# A nanobody against proteasome assembly chaperone 4

This site on proteasome assembly chaperone 4 from Apinae posed a mixed chemical problem. Its helices and loops placed hydrophobic side chains among charged and polar ones, so a binder had to cover greasy surface without stranding groups that need water or a partner.

Target sequence: MENQSEEMVKSQCDLKFHEFMAQIGDLSIVYHMIKMEDSLYVWVGNYNDNTMNDLSFAIKSPYEKEPVTTKIMGSIFNDCSSNLAKRLSKKLSMPVYISFNIFNLNNLSLLLIEKRLRDELNLHPDFLI

Starting nanobody: QVQLVESGGGLVQAGGSLRLSCAASRSSVRFKIMGWYRQAPGKQRELVADITIDGITNYADSVKGRFTIARDNAKNTAYLQMNSLKPEDTAVYYCNAKVGLDLPLDLWGQGTQVTVSS

Structure prediction before any mutation:
């Protein structure tokens, strides 16, 4: 009993979690963020819609000015998550995973969704430590 | 919590050398800029040197050619090699690191005393 309890306590979770919502026009958008030891994951989707149909990854390369991106899951013709992952990976100098699960958005809505995420990260720089 | 821990300060004769180290308590943190500031008694804290994550350095005019800053990103550690020390370099030296997206958070060490005797 004591050894099992101590082993569970010693296995500390190094992950940080941050969840928030935004209203953008008629859209209720949910953000789920996980800060892993040396990387960042962000899931973006509609309220009450927990699907994951898209995932992109970006990381800085010593051989190129722009981060390298790859689509892990979803359509290669929808590059919203890849572009967001690239921009954040460049600014943060860390690997970034983006799951973007809102479709058929106009450019203004996409900009506002990204701006809201950037604003949240600027309000909580301690999340990135 | 992330803490910055300075070491390597002390007493040295003029013309001597010291090497300051600043280590972060967590190696996983990505600091955009690490650097050193100093504050002599009765004076304002001033930048000595800093270095970006990509290795771009910046030095105060008063230390150019005598001090060298470096960083080890894998260890999240910055180093300040101080050569040809002068009594005017006597101060408390503070490690600084900047983290964040667009609006960086400044982290500060507790400081280490450097005293240069003539």
């Amino acid at each position: 009993m004591e050894n099992q309890s101590e082993e569970m306590v010693k296995s500390q979770c190094d992950l940080k979690f941050h969840e928030f919502m935004a209203q953008i026009g008629d859209l209720s958008i949910v953000y789920h963020m996980i800060k892993m030891e040396d990387s960042l994951y962000v899931w973006v989707g509609n309220y009450n819609d927990n699907t994951m149909n898209d995932l992109s990854f970006a990381i800085k390369s010593p051989y190129e000015k722009e981060p390298v991106t790859t689509k892990i899951m979803g359509s290669i013709f929808n590059d919203c998550s890849s572009n967001l992952a690239k921009r954040l990976s460049k600014k943060l100098s860390m690997p970034v995973y983006i799951s973007f699960n809102i479709f058929n958005l106009n450019n203004l809505s996409l900009l506002l969704i990204e701006k809201r995420l950037r604003d949240e990260l600027n309000l909580h720089p301690d999340f990135l430590i | 919590q992330v803490q910055l821990v300075e070491s390597g300060g002390g007493l040295v004769q003029a013309g001597g050398s010291l090497r300051l180290s600043c280590a972060a308590s967590r190696s996983s943190v990505r600091f955009k800029i690490m650097g050193w500031y100093r504050q002599a008694p009765g004076k304002q804290r001033e930048l000595v040197a800093d270095i970006t994550i990509d290795g771009i350095t910046n030095y105060a005019d008063s230390v150019k050619g005598r001090f060298t800053i470096a960083r080890d990103n894998a260890k999240n550690t910055a180093y300040l090699q101080m050569n040809s020390l002068k009594p005017e370099d006597t101060a408390v030296y503070y490690c600084n690191a900047k983290v964040g997206l667009d609006l960086p958070l400044d982290l500060w060490g507790q400081g280490t005393q450097v005293t240069v005797s003539s």

All structures and outcomes here were computed predictions, untested by experiment. Numbering is sequential along each chain rather than by an antibody scheme.

Initially, the binder's CDR3 loop lay against the target's Lys91, Leu92 and several residues from Arg118 to Ile129, while CDR1 and CDR2 reached target Glu37 and Lys60. Every change was made to the binder, and each variant was compared with the template, the best design up to that point.

## Lysine 32 to glutamine

Lys32 in CDR1 only grazed target Lys91. Glutamine was predicted to be an affinity-reducing change and was dropped. No reliable pose emerged to explain why.

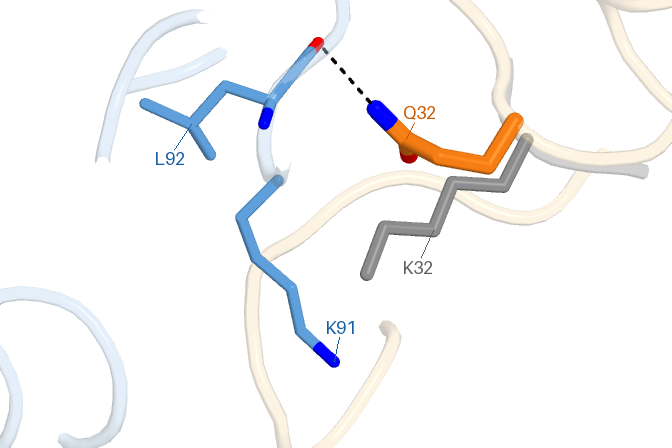
Lysine 32 to glutamine near target Lys91 and Leu92, with the old side chain gray, the new orange and target residues blue. Dashes in these pictures mark polar contacts in a single prediction; the text counts only contacts that most of the models share.

## Lysine 32 to glutamine, proline 104 to asparagine

Lys32 skimmed target Lys91, and Pro104 in CDR3 had no steady contact. This double variant probably bound more strongly, according to the model, and became the template.

Gln32 hydrogen-bonded to the target's Lys91 backbone and rested against Leu92, while Asn104 bonded to its Asn122 backbone and met Pro125. Some contacts elsewhere disappeared. Since glutamine alone had fared worse, the gain presumably required Asn104, independently or in cooperation.

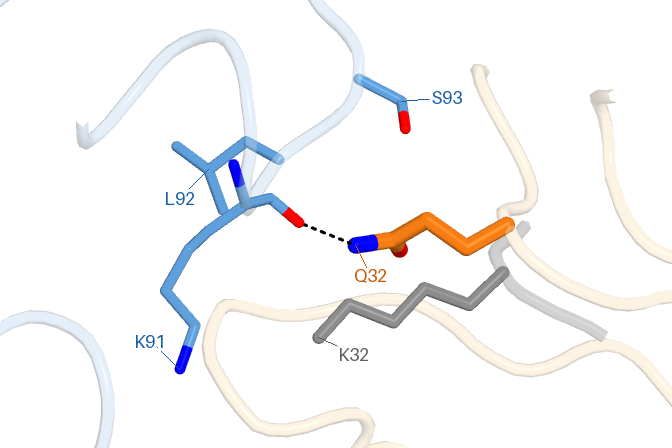
Lysine 32 to glutamine beside target Lys91, Leu92 and Ser93.

## Asparagine 104 to tyrosine

Asn104 contacted the target's Asn122 backbone and Pro125. Tyrosine yielded a binder expected to grip more firmly and was carried forward.

Tyr104 itself found no steady partner. However, binder Asp102 regained a salt bridge to target Arg118, and binder Leu103 a backbone hydrogen bond to target Asn122. The benefit may have come indirectly, through loop shape.

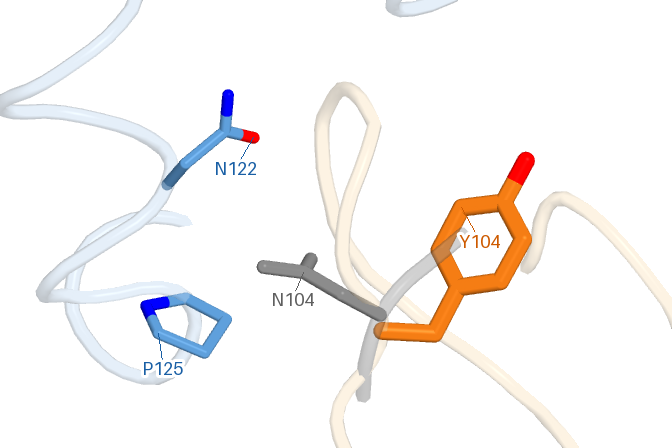
Asparagine 104 to tyrosine near target Asn122 and Pro125.

## Glycine 100 to leucine, leucine 101 to glutamate

In CDR3, Gly100 brushed target Leu92, Pro125 and Leu128, while Leu101 nestled among target Lys91, Leu92, Arg118, Leu121 and Asn122. The predicted call was greatly reduced binding, and the template stood.

No dependable pose formed. Crowding at position 100 or burying a charge at 101 could each have been responsible.

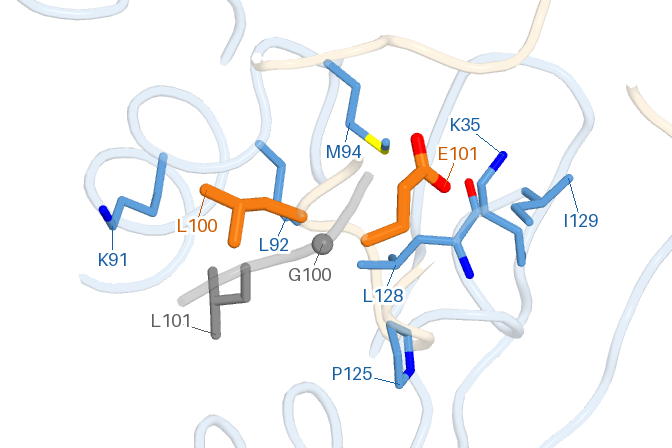
Glycine 100 to leucine and leucine 101 to glutamate, overlaid on the template's pose near target Lys91, Leu92 and Leu128.

## Leucine 101 to proline

Leu101 covered the helical patch around target Leu92 and Leu121. The computed verdict on proline was sharply reduced binding, so the template stayed.

The complex was left uncertain. In this loop context, the shorter ring probably surrendered packing that nothing replaced.

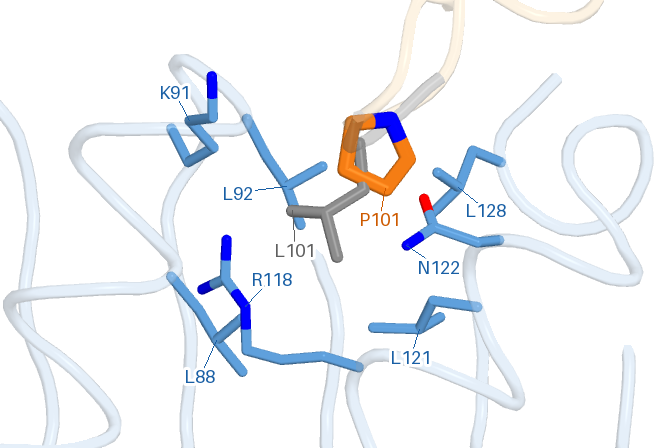
Leucine 101 to proline, overlaid on the template's pose near target Leu92 and Leu121.

## Serine 28 to lysine, leucine 101 to phenylalanine

Ser28 in CDR1 touched target Glu37, and Leu101 occupied the helical patch. The pair was modelled as affinity-reducing and was not kept.

Lys28 still touched Glu37, without a salt bridge. Phe101 additionally reached target Leu88, but binder Asp102 lost its bridge to target Arg118. The larger ring may have displaced its neighbour, though neither change was tested alone.

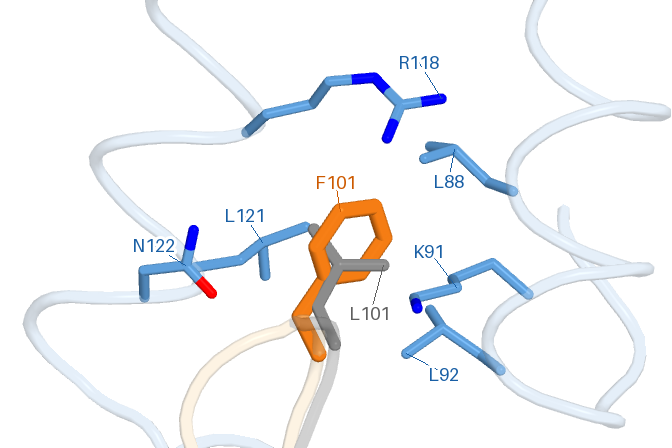
Leucine 101 to phenylalanine among target Leu88, Leu92, Arg118 and Leu121.

## Glutamine 32 to tryptophan, leucine 101 to isoleucine

In this template Gln32 hydrogen-bonded to the backbone of target Leu92, a residue Leu101 also touched. The variant was predicted to bind far less strongly and was discarded.

It had no convincing pose. Losing the glutamine's bond, adding a bulky ring or moving the branch at 101 might have spoiled the fit.

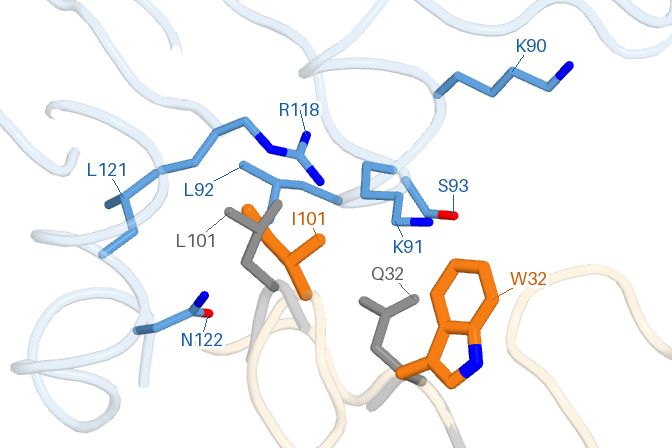
Glutamine 32 to tryptophan and leucine 101 to isoleucine near target Lys91, Leu92 and Leu121.

## Leucine 101 to proline, aspartate 102 to phenylalanine

Leu101 sat on the helical patch, while Asp102 formed salt bridges with target Lys91 and Arg118 and hydrogen bonds with Asn122. Replacing both gave a much looser predicted grip, leaving the template in place.

No pose was credible. Phenylalanine could not pair with charges, but proline alone had already produced a large loss.

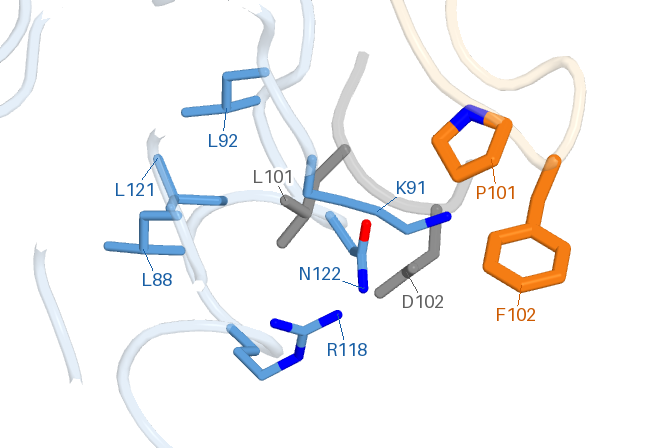
Leucine 101 to proline and aspartate 102 to phenylalanine, overlaid on the template's pose near target Lys91, Arg118 and Asn122.

## Serine 28 to asparagine, aspartate 102 to phenylalanine

Ser28 met target Glu37, and Asp102 paired with target Lys91 and Arg118. The prediction called for much weaker binding, and neither change was retained.

The binder's placement became unreliable. Removing the carboxylate from two positive partners seemed the likelier cause, although Asn28 could have contributed.

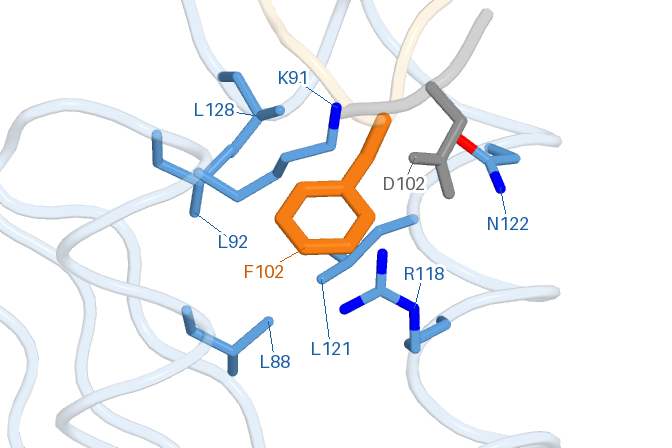
Aspartate 102 to phenylalanine, overlaid on the template's pose near target Lys91 and Arg118.

## Valine 99 to isoleucine, leucine 101 to aspartate

Val99 in CDR3 leaned on target Leu128 and Ile129, and Leu101 on the helical patch. The modelled verdict was severely reduced binding, and the variant was dropped.

No trustworthy pose resulted. Isoleucine was a conservative change, so suspicion fell mainly on placing aspartate's charge against the target's leucines.

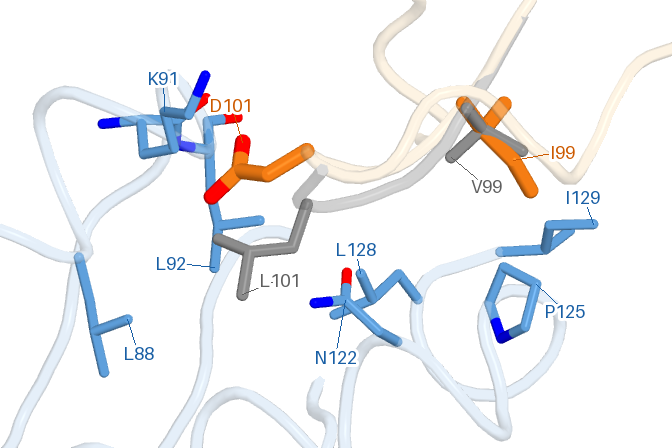
Valine 99 to isoleucine and leucine 101 to aspartate, overlaid on the template's pose near target Leu92, Leu128 and Ile129.

## Leucine 103 to proline, tyrosine 104 to asparagine

Leu103 held target Asn122 through packing and a backbone hydrogen bond, whereas Tyr104 had no lasting contact. Together the changes were computed to be strongly affinity-reducing and were rejected.

The pose was unresolved. Asparagine had been tolerated at 104 earlier, which pointed toward the proline.

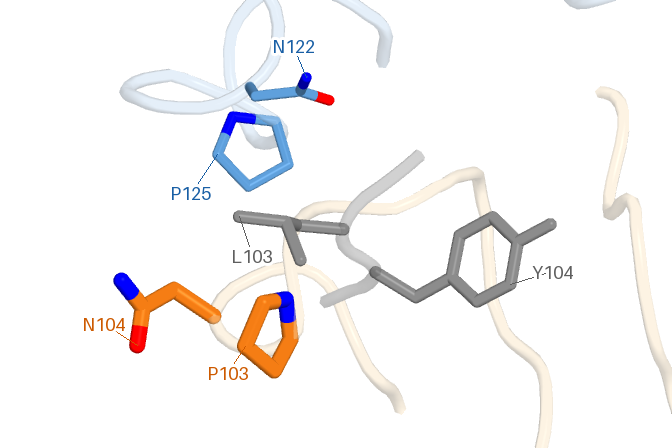
Leucine 103 to proline and tyrosine 104 to asparagine, overlaid on the template's pose near target Asn122 and Pro125.

## Leucine 103 to proline

Here only Leu103, with its backbone bond to target Asn122, was replaced. The proline variant was expected to bind far less strongly and was set aside.

This change sufficed to leave the pose uncertain. Proline lacks an amide hydrogen and restricts the backbone, either of which could have disrupted bonding to Asn122.

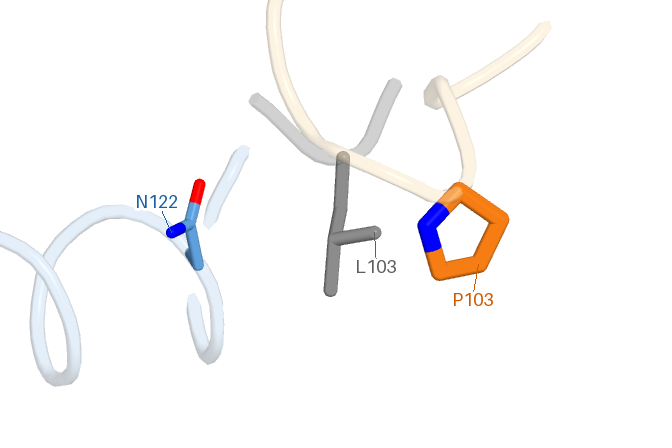
Leucine 103 to proline, overlaid on the template's pose beside target Asn122.

## Glycine 100 to tryptophan

Gly100 lightly touched target Leu92, Pro125 and Leu128. Tryptophan yielded a binder predicted to hold on much less firmly, so glycine stayed.

As with the variant carrying Leu100, no clear pose appeared. The position probably lacked room or needed glycine's backbone freedom.

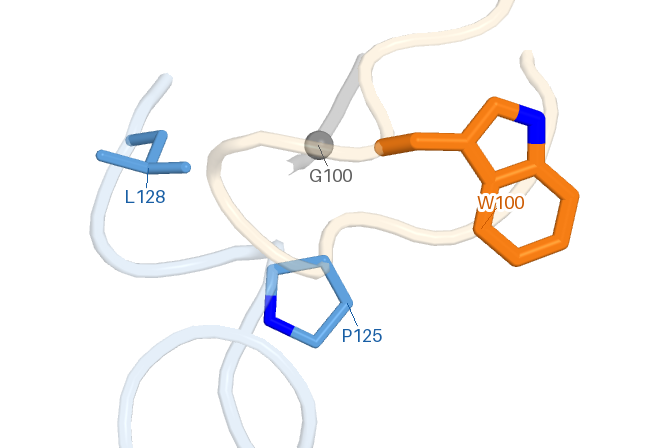
Glycine 100 to tryptophan, overlaid on the template's pose near target Pro125 and Leu128.

## Valine 99 to phenylalanine, leucine 103 to glutamine

Val99 contacted target Leu128 and Ile129, and Leu103 bonded to target Asn122. The predicted call was reduced binding, and the template remained.

Phe99 added contact with target Met94, but Gln103 scarcely reached Asn122 and lacked the backbone bond. That loss may have outweighed the extra packing.

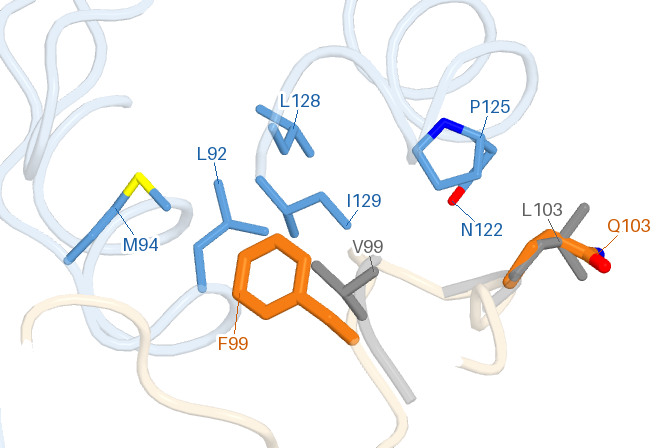
Valine 99 to phenylalanine and leucine 103 to glutamine near target Met94, Asn122 and Leu128.

## Valine 99 to tyrosine, leucine 101 to proline

Val99 lay against target Leu128 and Ile129, and Leu101 against the helical patch. The computed verdict on the pair was improved binding, making this the new template.

Tyr99 kept valine's partners, packed against target Pro125 and hydrogen-bonded to its backbone. Pro101 retained all of leucine's partners except target Lys91, with which binder Asp102 also lost its salt bridge. Binder Tyr104 now met target Asn122. Because proline alone had fared so poorly, tyrosine plausibly supplied an anchor that let the loop accommodate it. Tyrosine was never tested alone.

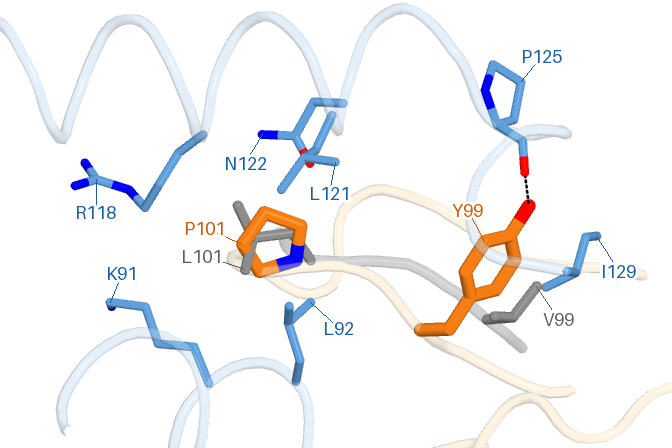
Valine 99 to tyrosine and leucine 101 to proline among target Leu92, Leu121, Pro125 and Ile129.

## Glycine 100 to leucine, leucine 105 to glycine

Gly100 now grazed target Lys91, Leu92 and Leu128, while Leu105 in CDR3 covered target Asn122 and Pro125. The combination was predicted to lower affinity greatly and was not adopted.

No reliable pose remained. Bulk at 100 and lost packing at 105 were both plausible causes.

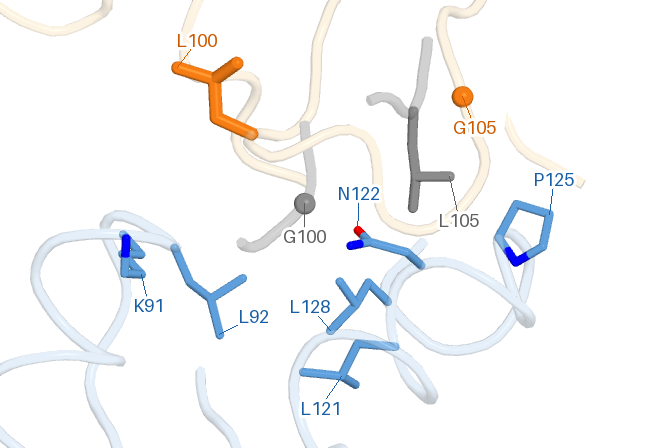
Glycine 100 to leucine and leucine 105 to glycine, overlaid on the template's pose near target Leu92, Asn122 and Pro125.

## Serine 28 to arginine, tyrosine 99 to tryptophan

Ser28 touched target Glu37, and Tyr99 engaged target Pro125, Leu128 and Ile129. By the model's estimate, this variant bound far less strongly, and it was dropped.

Its placement was doubtful. Tryptophan is larger and lacks tyrosine's hydroxyl, so it may have broken the Pro125 anchor, but an effect of Arg28 could not be excluded.

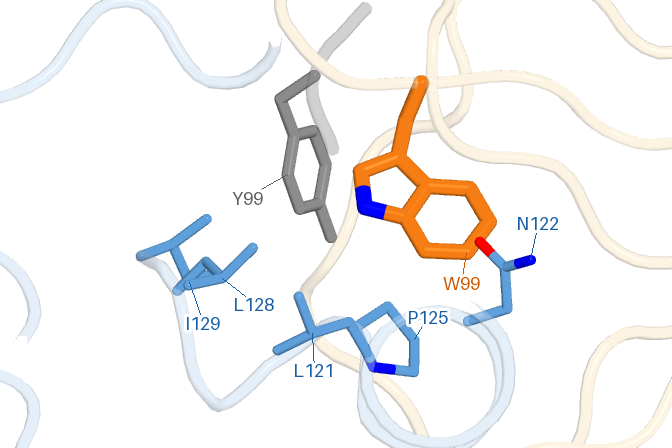
Tyrosine 99 to tryptophan near target Pro125, Leu128 and Ile129.

## Proline 101 to glycine, tyrosine 104 to leucine

Pro101 rested on target Leu92, Arg118, Leu121 and Asn122, the last shared with Tyr104. These changes yielded a much weaker modelled grip, and the template was kept.

No pose could be trusted. Glycine probably removed both packing and rigidity, while leucine's share was unknown.

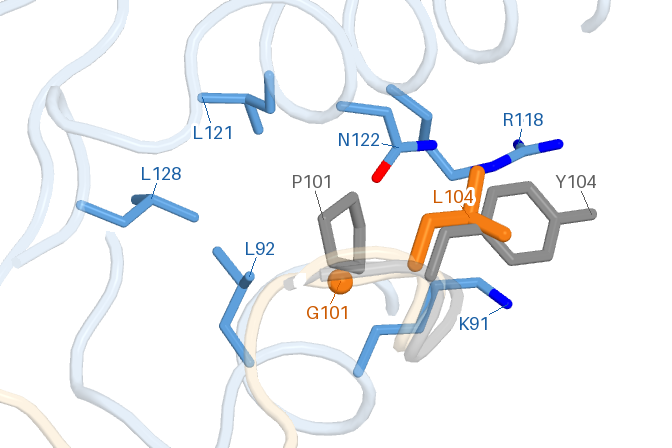
Proline 101 to glycine and tyrosine 104 to leucine, overlaid on the template's pose near target Leu92, Leu121 and Asn122.

## The resulting design

The best design combined lysine 32 to glutamine, valine 99 to tyrosine, leucine 101 to proline and proline 104 to tyrosine. It was predicted to bind far better than the starting nanobody, with moderate confidence in its interface.

Final sequence: QVQLVESGGGLVQAGGSLRLSCAASRSSVRFQIMGWYRQAPGKQRELVADITIDGITNYADSVKGRFTIARDNAKNTAYLQMNSLKPEDTAVYYCNAKYGPDLYLDLWGQGTQVTVSS

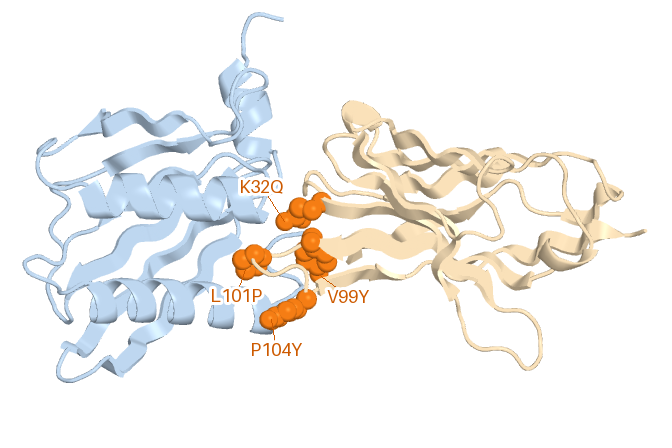
The whole final complex, target pale blue and binder pale orange, with side chains that differ from the start as orange spheres.

## What this target wanted

The predictions favored an interface carried by the binder's CDR3. They preferred tyrosine at 99 against target Pro125, Leu128 and Ile129, glycine at 100, and a nonpolar residue at 101 against target Leu92 and Leu121. Leucine served there beside Val99, and proline only when accompanied by Tyr99. Favored designs also kept aspartate at 102 facing target Arg118, with leucines at 103 and 105. Tyrosine at 104 seemed to help indirectly. Outside CDR3, binder Gln32 bonded to the target backbone and binder Asp54 paired with target Lys60.

The predictions disfavored bulk at 100 and proline at 103. On the weaker evidence of paired changes, they also discouraged an acid or glycine at 101, phenylalanine at 102 and tryptophan at 99. Extra hydrophobic contact did not pay in variants that gave up Asp102's bridge to target Arg118 or Leu103's hold on target Asn122 while adding phenylalanine.